Mutating a nanobody against a plant cysteine proteinase inhibitor

The target is a cysteine proteinase inhibitor from a flowering plant, and the sequence used here may be a single domain of it. The binding site spans a helical segment, the strands beside it and several loops, with nonpolar and acidic side chains close together. What follows describes calculations: every structure and every effect on binding is predicted, and none is measured.

Target sequence: MLQAVATNDPVVQDAADHAVKTIQQRSNSLLPYELKEIVHANAEVLEDFAKLNMVLKVKRGDKEEKFEVEVHHKNEGTYHVNHMEQDHS

Starting nanobody (VHH): EVQLVESGGGLVQAGGSLRLSCAASGFISSSDNFYWYRQAPGKEREWVAAIFFKSFRTYADSVKGRFTISRDNSKNTVYLQMNSLKPEDTAVYYCNVRRPVGPNSSNEYWGQGTQVTVSS

Modelled complex:
Amino acid sequence: MLQAVATNDPVVQDAADHAVKTIQQRSNSLLPYELKEIVHANAEVLEDFAKLNMVLKVKRGDKEEKFEVEVHHKNEGTYHVNHMEQDHS
Amino acid sequence: EVQLVESGGGLVQAGGSLRLSCAASGFISSSDNFYWYRQAPGKEREWVAAIFFKSFRTYADSVKGRFTISRDNSKNTVYLQMNSLKPEDTAVYYCNVRRPVGPNSSNEYWGQGTQVTVSS
Repeated sequence: MLQAVATNDPVVQDAADHAVKTIQQRSNSLLPYELKEIVHANAEVLEDFAKLNMVLKVKRGDKEEKFEVEVHHKNEGTYHVNHMEQDHS
Repeated sequence: EVQLVESGGGLVQAGGSLRLSCAASGFISSSDNFYWYRQAPGKEREWVAAIFFKSFRTYADSVKGRFTISRDNSKNTVYLQMNSLKPEDTAVYYCNVRRPVGPNSSNEYWGQGTQVTVSS
């Protein structure tokens, strides 16, 4: 069951930083993405990994973009973005 | 309210080991997350290890494979086992507990710190 986690938690911040790198890689953008805010974070610990669902505000140049991400932290010690979706409203 | 007291710091030669303890007074709930931080002279305090949601343990890259966080549920005590110590591990080590109080808010409790000095 997913439970809310404070957005200033170091585990959440580490996961969000990884997710922003993945957003950069998939975007083909030459402009850097910067994490502006973790709007919301939920986590669930499963047997061999943690699943983190986050809503992130990022900045690319002058634009602010919003992403919904699901990040897994697995036994290999790295974060994997399992799903991400840009919120276009 | 939670009060935290660290112990186990000291002087050790490079390659050596130490085990730090963090004794918590008061009730520790399953929603509390446990962290070790450290601060070297002239540097910002940095996160080292966490027990997240009772049992998920994760570490900063600089200590993976060398440090292990654990807890003894019967004693309200969290440990940091530090192996293969290096001079760059020299720092004051702090225990930290975060207790959620709202969707984006936690109460934080900190210990006073324990000094670890690793000589070459």

Residues are numbered sequentially along each chain, without an antibody numbering scheme. At the start, the binder's Tyr35 (CDR1), Trp47 (framework) and Arg98 (CDR3) gather around the target's Asn8, Asp9 and Pro10. The binder's CDR2 covers a largely nonpolar surface that includes the target's Val5, Val11, Ala43, Val45 and Phe49. Each trial makes one mutation in the incumbent, the best design so far, and is compared with it.

The first trial, F52M in CDR2, is predicted to strengthen binding. The binder's Phe52 lies against the target's Val5, Val11 and Ala43. Methionine keeps only Val11, but the binder's Trp47 now reaches that valine too. A flexible nonpolar chain may let its neighbours settle more closely than a rigid ring does. This variant becomes the incumbent.

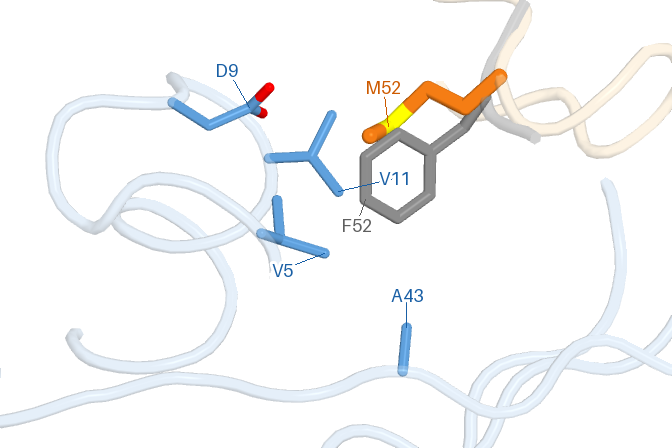
F52M near the target's Val5, Asp9, Val11 and Ala43, with the old side chain in gray, the new one in orange and target residues in blue. These views use one predicted model apiece and draw its polar contacts as dashes; the text follows the consensus of the predictions, so the two can differ.

With R98H in CDR3, predicted affinity decreases sharply. Arginine rests against the target's Pro10, whereas histidine only grazes Asp9 and Pro10. The shorter, mostly uncharged ring probably cannot replace a long, positive side chain near an aspartate. Arg98 stays.

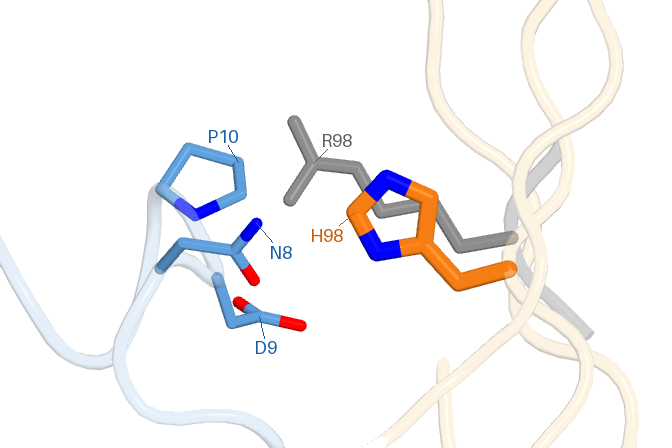
R98H with the target's Asn8, Asp9 and Pro10.

R98S, at the same position, is predicted to weaken binding. Serine makes no lasting contact with the target, so the packing against Pro10 is lost. New hydrogen bonds from the backbone of the binder's Ser55 and Arg57 to the target's Asn75 and Glu76 apparently fail to compensate, and the mutation is dropped.

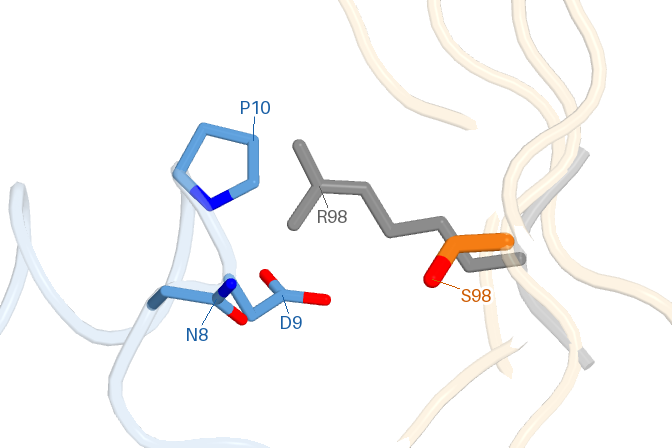
R98S with the target's Asn8, Asp9 and Pro10.

P103M, also in CDR3, is predicted to be deleterious. Proline skims the target's Ala4, Val5 and Ala6. Methionine settles against Ala4, and the binder's Arg57 gains a salt bridge and a backbone hydrogen bond with the target's Glu76. These gains do not explain the result, though proline's rigidity may help shape the loop. Pro103 is retained.

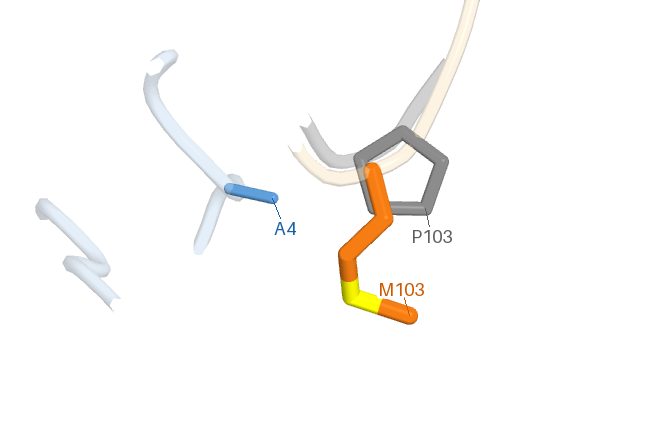
P103M beside the target's Ala4.

Y35S in CDR1 is predicted to be very harmful. Tyrosine hydrogen-bonds to the target's Asp9 and lies against both Asp9 and Pro10. With serine, the nanobody can no longer be placed reliably on the target. Serine has a hydroxyl too, but presumably lacks the reach and surface that the ring supplies. Tyr35 stays.

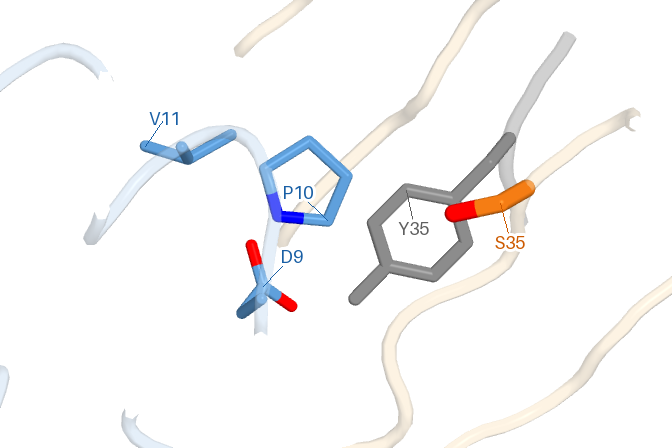
Y35S with the target's Asp9, Pro10 and Val11.

Predicted affinity increases with T58F in CDR2. Threonine touches the target's Val11 and hydrogen-bonds to His73. Phenylalanine gives up that bond but sits against Val11, His73 and Tyr79, plausibly a good fit for an aromatic ring between two others. The backbone of the binder's Arg57 now bonds to His73, while its Phe56 trades the target's His73 for Asp48. The new incumbent carries F52M and T58F.

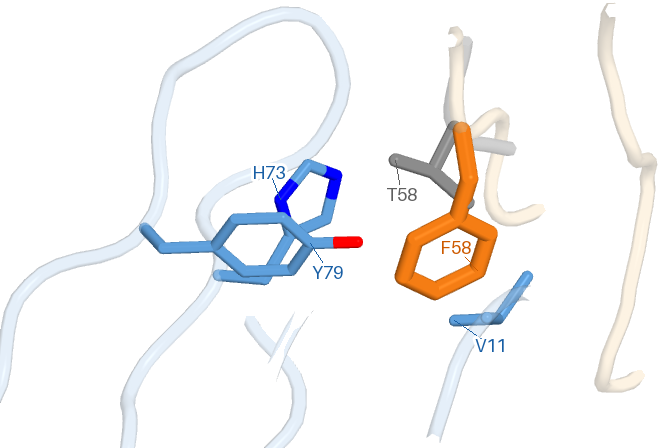
T58F among the target's Val11, His73 and Tyr79.

F58N is predicted to weaken binding greatly. Asparagine still touches the target's Val11 and His73 and even hydrogen-bonds to the histidine. However, it misses Tyr79, and the binder's Arg57 loses its backbone bond to His73. A polar side-chain bond seems a poor exchange for the ring's packing, so Phe58 remains.

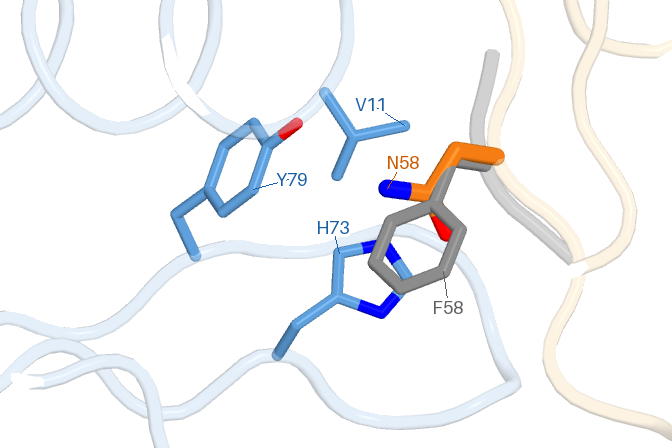
F58N among the target's Val11, His73 and Tyr79.

S106G in CDR3 is predicted to be neutral. Neither serine nor glycine makes a stable contact with the target. The binder's Asn104 loses a hydrogen bond to the backbone of the target's Thr7, seemingly at little cost. With no clear gain, the incumbent is unchanged.

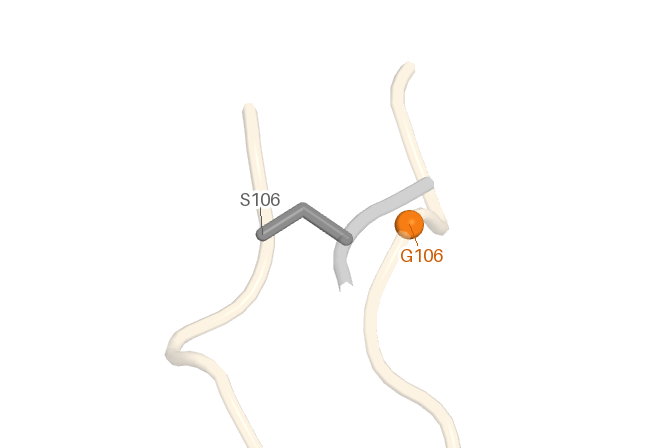
S106G, with no target residue near enough to be drawn.

R98E brings a large decrease in predicted affinity. In this incumbent, Arg98 hydrogen-bonds to the target's Asn8. Glutamate loses that bond and puts a negative charge near the target's Asp9, where repulsion is likely. The bond from the binder's Asn104 to the target's Thr7 also disappears. Arginine is kept.

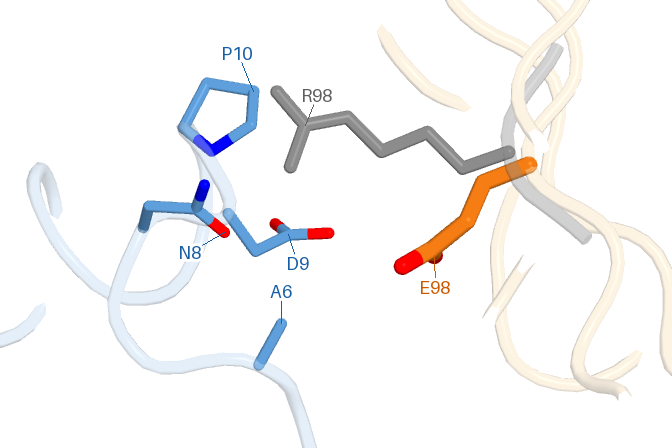
R98E with the target's Ala6, Asn8, Asp9 and Pro10.

M52Y is predicted to be strongly deleterious. Like methionine, tyrosine touches the target's Val11, and it adds a hydrogen bond to Asp9. Yet the binder's Trp47 loses Val11, and its Asn104 loses the bond to Thr7. As with phenylalanine, a ring here may crowd out Trp47, and the new bond evidently does not pay for the disturbance. Met52 stays.

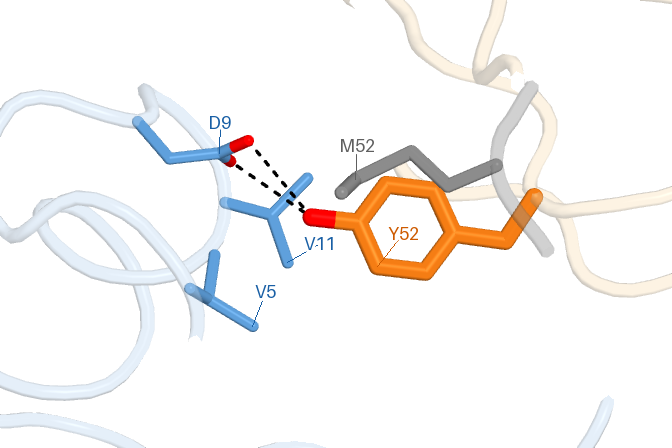
M52Y near the target's Val5, Asp9 and Val11.

M52E is predicted to be highly harmful. Methionine's contact with the target's Val11 gives way to a complex with no dependable arrangement. Glutamate is similar in length, but its charge would probably be unwelcome against a valine and close to the target's Asp9. The incumbent stands.

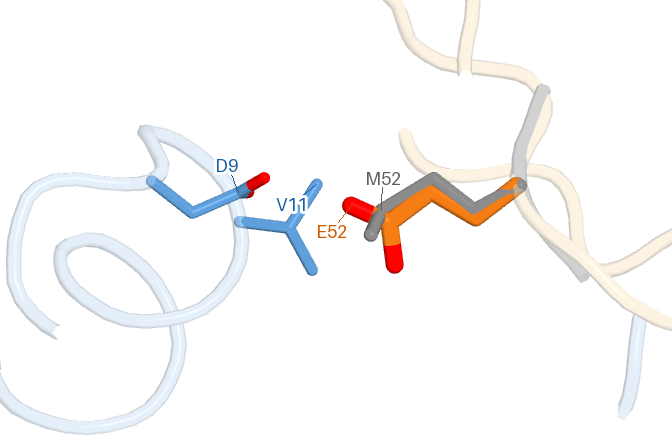
M52E laid onto the earlier design's pose, with the target's Asp9 and Val11.

F56I in CDR2 is predicted to be beneficial. Phenylalanine spreads across the target's Val45, Asp48, Phe49, Ala50 and Asn75. Isoleucine keeps Val45, Asp48 and Phe49, while the binder's Arg57 comes to rest against Asn75. The compact, branched side chain may preserve the useful nonpolar packing while making room for its neighbour. F56I joins F52M and T58F in the incumbent.

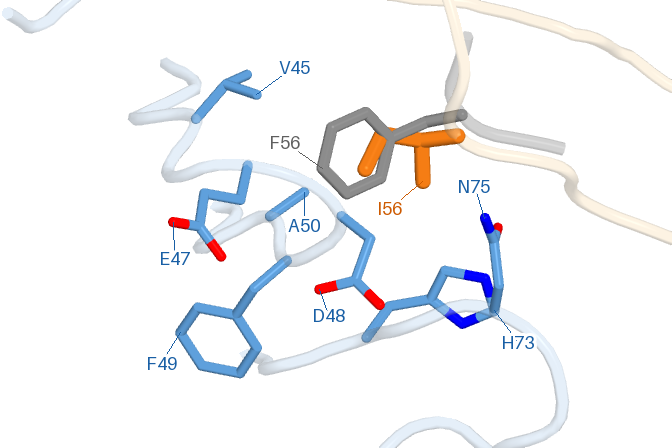
F56I with nearby target residues, including Val45, Asp48, Phe49, Ala50 and Asn75.

Predicted affinity decreases with F53Q in CDR2. Phenylalanine covers the target's Gln3, Val5, Ala43 and Val45, of which glutamine keeps only Val45. The binder's Trp47 and Met52 also lose their contacts with Val11 and Asp9, respectively. This mostly nonpolar patch appears to suit a broad ring better than an amide, and Phe53 is retained.

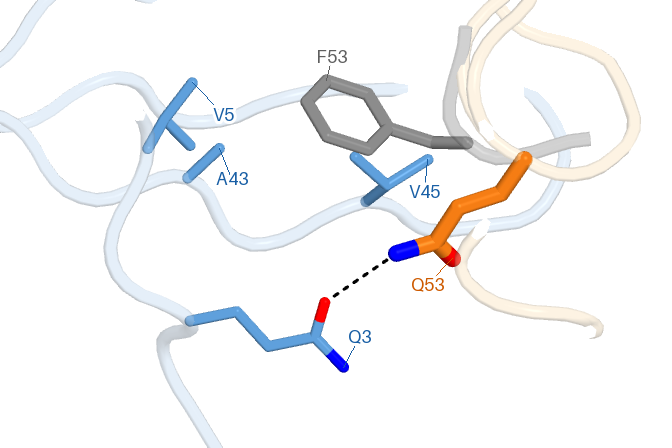
F53Q with the target's Gln3, Val5, Ala43 and Val45.

Y35H is predicted to weaken binding severely. The tyrosine's hydrogen bond to the target's Asp9 and its packing against Asp9 and Pro10 all vanish. The nanobody shifts, leaving histidine brushing the target's Val45 and the binder's Phe53 against Leu52. Together with the serine result, this suggests that tyrosine's ring and far-reaching hydroxyl hold the nanobody in position. The mutation is discarded.

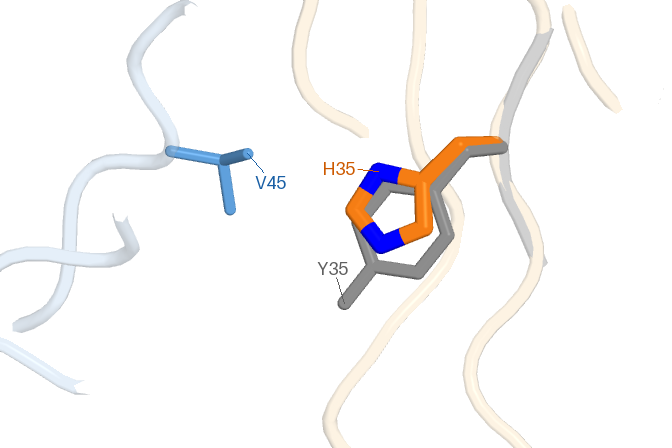
Y35H near the target's Val45, with the old binder laid onto the new pose.

F58L causes a steep decrease in predicted affinity. Leucine keeps the target's Val11 and His73 but does not reach Tyr79. The binder's Met52, Ser55 and Ile56 also lose contacts with the target's Asp9, Asn75 and Asp48, respectively. Being nonpolar is apparently not enough at this position, and Phe58 stays.

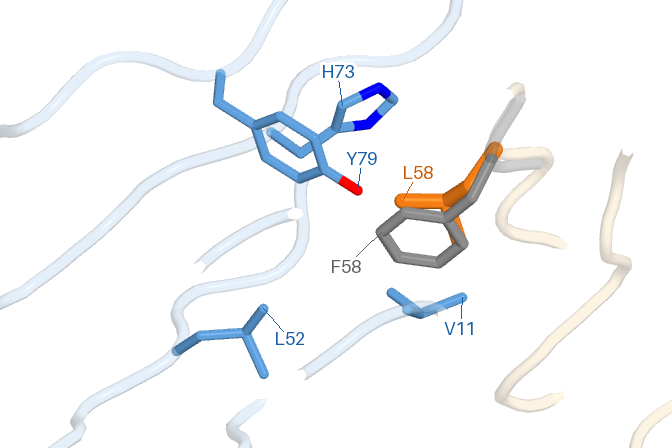
F58L with the target's Val11, Leu52, His73 and Tyr79.

F58I is predicted to be very deleterious. Isoleucine likewise touches the target's Val11 and His73 while missing Tyr79. The binder's Arg57 gains contact with Glu76 but loses its backbone bond to His73 and its packing against Asn75, and Ile56 leaves Asp48. Of the residues tried here, only phenylalanine reaches Tyr79, which may be why it is favored. It remains in place.

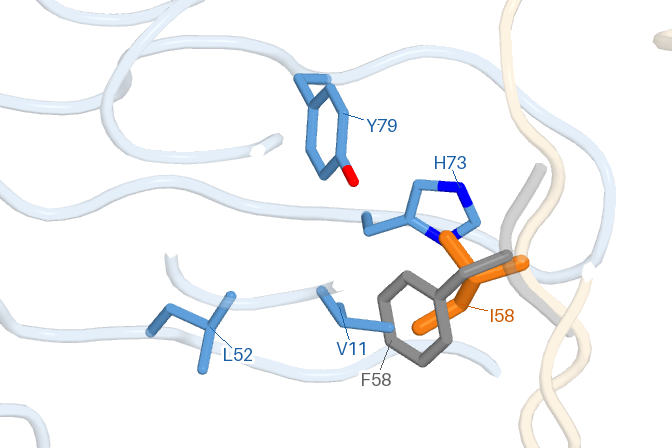
F58I with the target's Val11, Leu52, His73 and Tyr79.

R57N in CDR2 is predicted to be harmless, with no clear benefit. Both residues lie against the target's Asn75 and hydrogen-bond through their backbone to His73 and Asn75. The binder's Phe53 additionally touches the target's Leu52. Backbone bonds need no particular side chain, which probably explains the tolerance. The incumbent keeps Arg57.

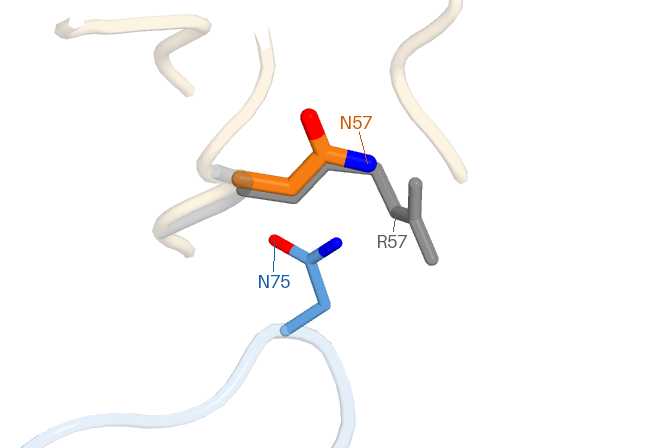
R57N beside the target's Asn75.

M52D is predicted to weaken binding drastically. Methionine in this incumbent lies against the target's Asp9 and Val11, whereas the aspartate variant has no trustworthy modelled placement. As with glutamate, the likely problem is a negative charge beside another carboxylate and a nonpolar side chain. Met52 is kept.

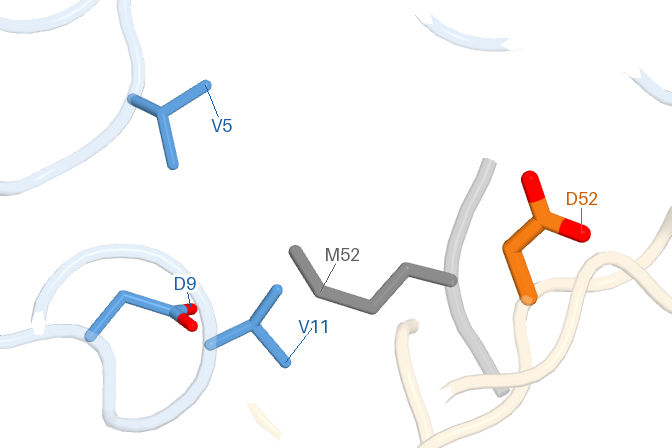
M52D laid onto the earlier design's pose, with the target's Val5, Asp9 and Val11.

The best design overall carries F52M, F56I and T58F, all in CDR2. It is predicted to bind far more strongly than the starting nanobody, and its interface is modelled with confidence.

Final sequence: EVQLVESGGGLVQAGGSLRLSCAASGFISSSDNFYWYRQAPGKEREWVAAIMFKSIRFYADSVKGRFTISRDNSKNTVYLQMNSLKPEDTAVYYCNVRRPVGPNSSNEYWGQGTQVTVSS

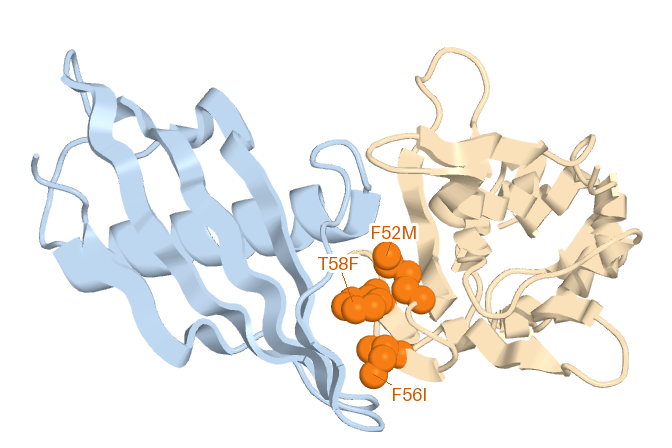
The final complex, with the target in pale blue, the binder in pale orange and the side chains that differ from the start as orange spheres.

Against this target, the predictions favor a tyrosine at binder position 35 to bond with the target's Asp9 and cover Pro10, with Trp47 alongside against Pro10, Val11 and Asp14. In CDR2 they favor nonpolar side chains matched in shape to their surroundings: flexible methionine at 52 against Val11, phenylalanine at 53 over Val5, Ala43 and Val45, compact isoleucine at 56 against Val45 and Phe49, and phenylalanine at 58 spanning Val11, His73 and Tyr79. The binder's Ser55 and Arg57 contribute backbone bonds to the target's His73 and Asn75 region, and position 57 accepts asparagine as well. Arg98 and Pro103 are preferred to the replacements tried, although neither is among the final model's main contacts.

The predictions argue against acidic residues at binder positions 52 and 98 near the target's Asp9, tyrosine at 52, shorter side chains at 35, glutamine at 53, and residues at 58 that fall short of the target's Tyr79. At 52 and 58 in particular, they favor well-fitted nonpolar packing over an extra side-chain hydrogen bond.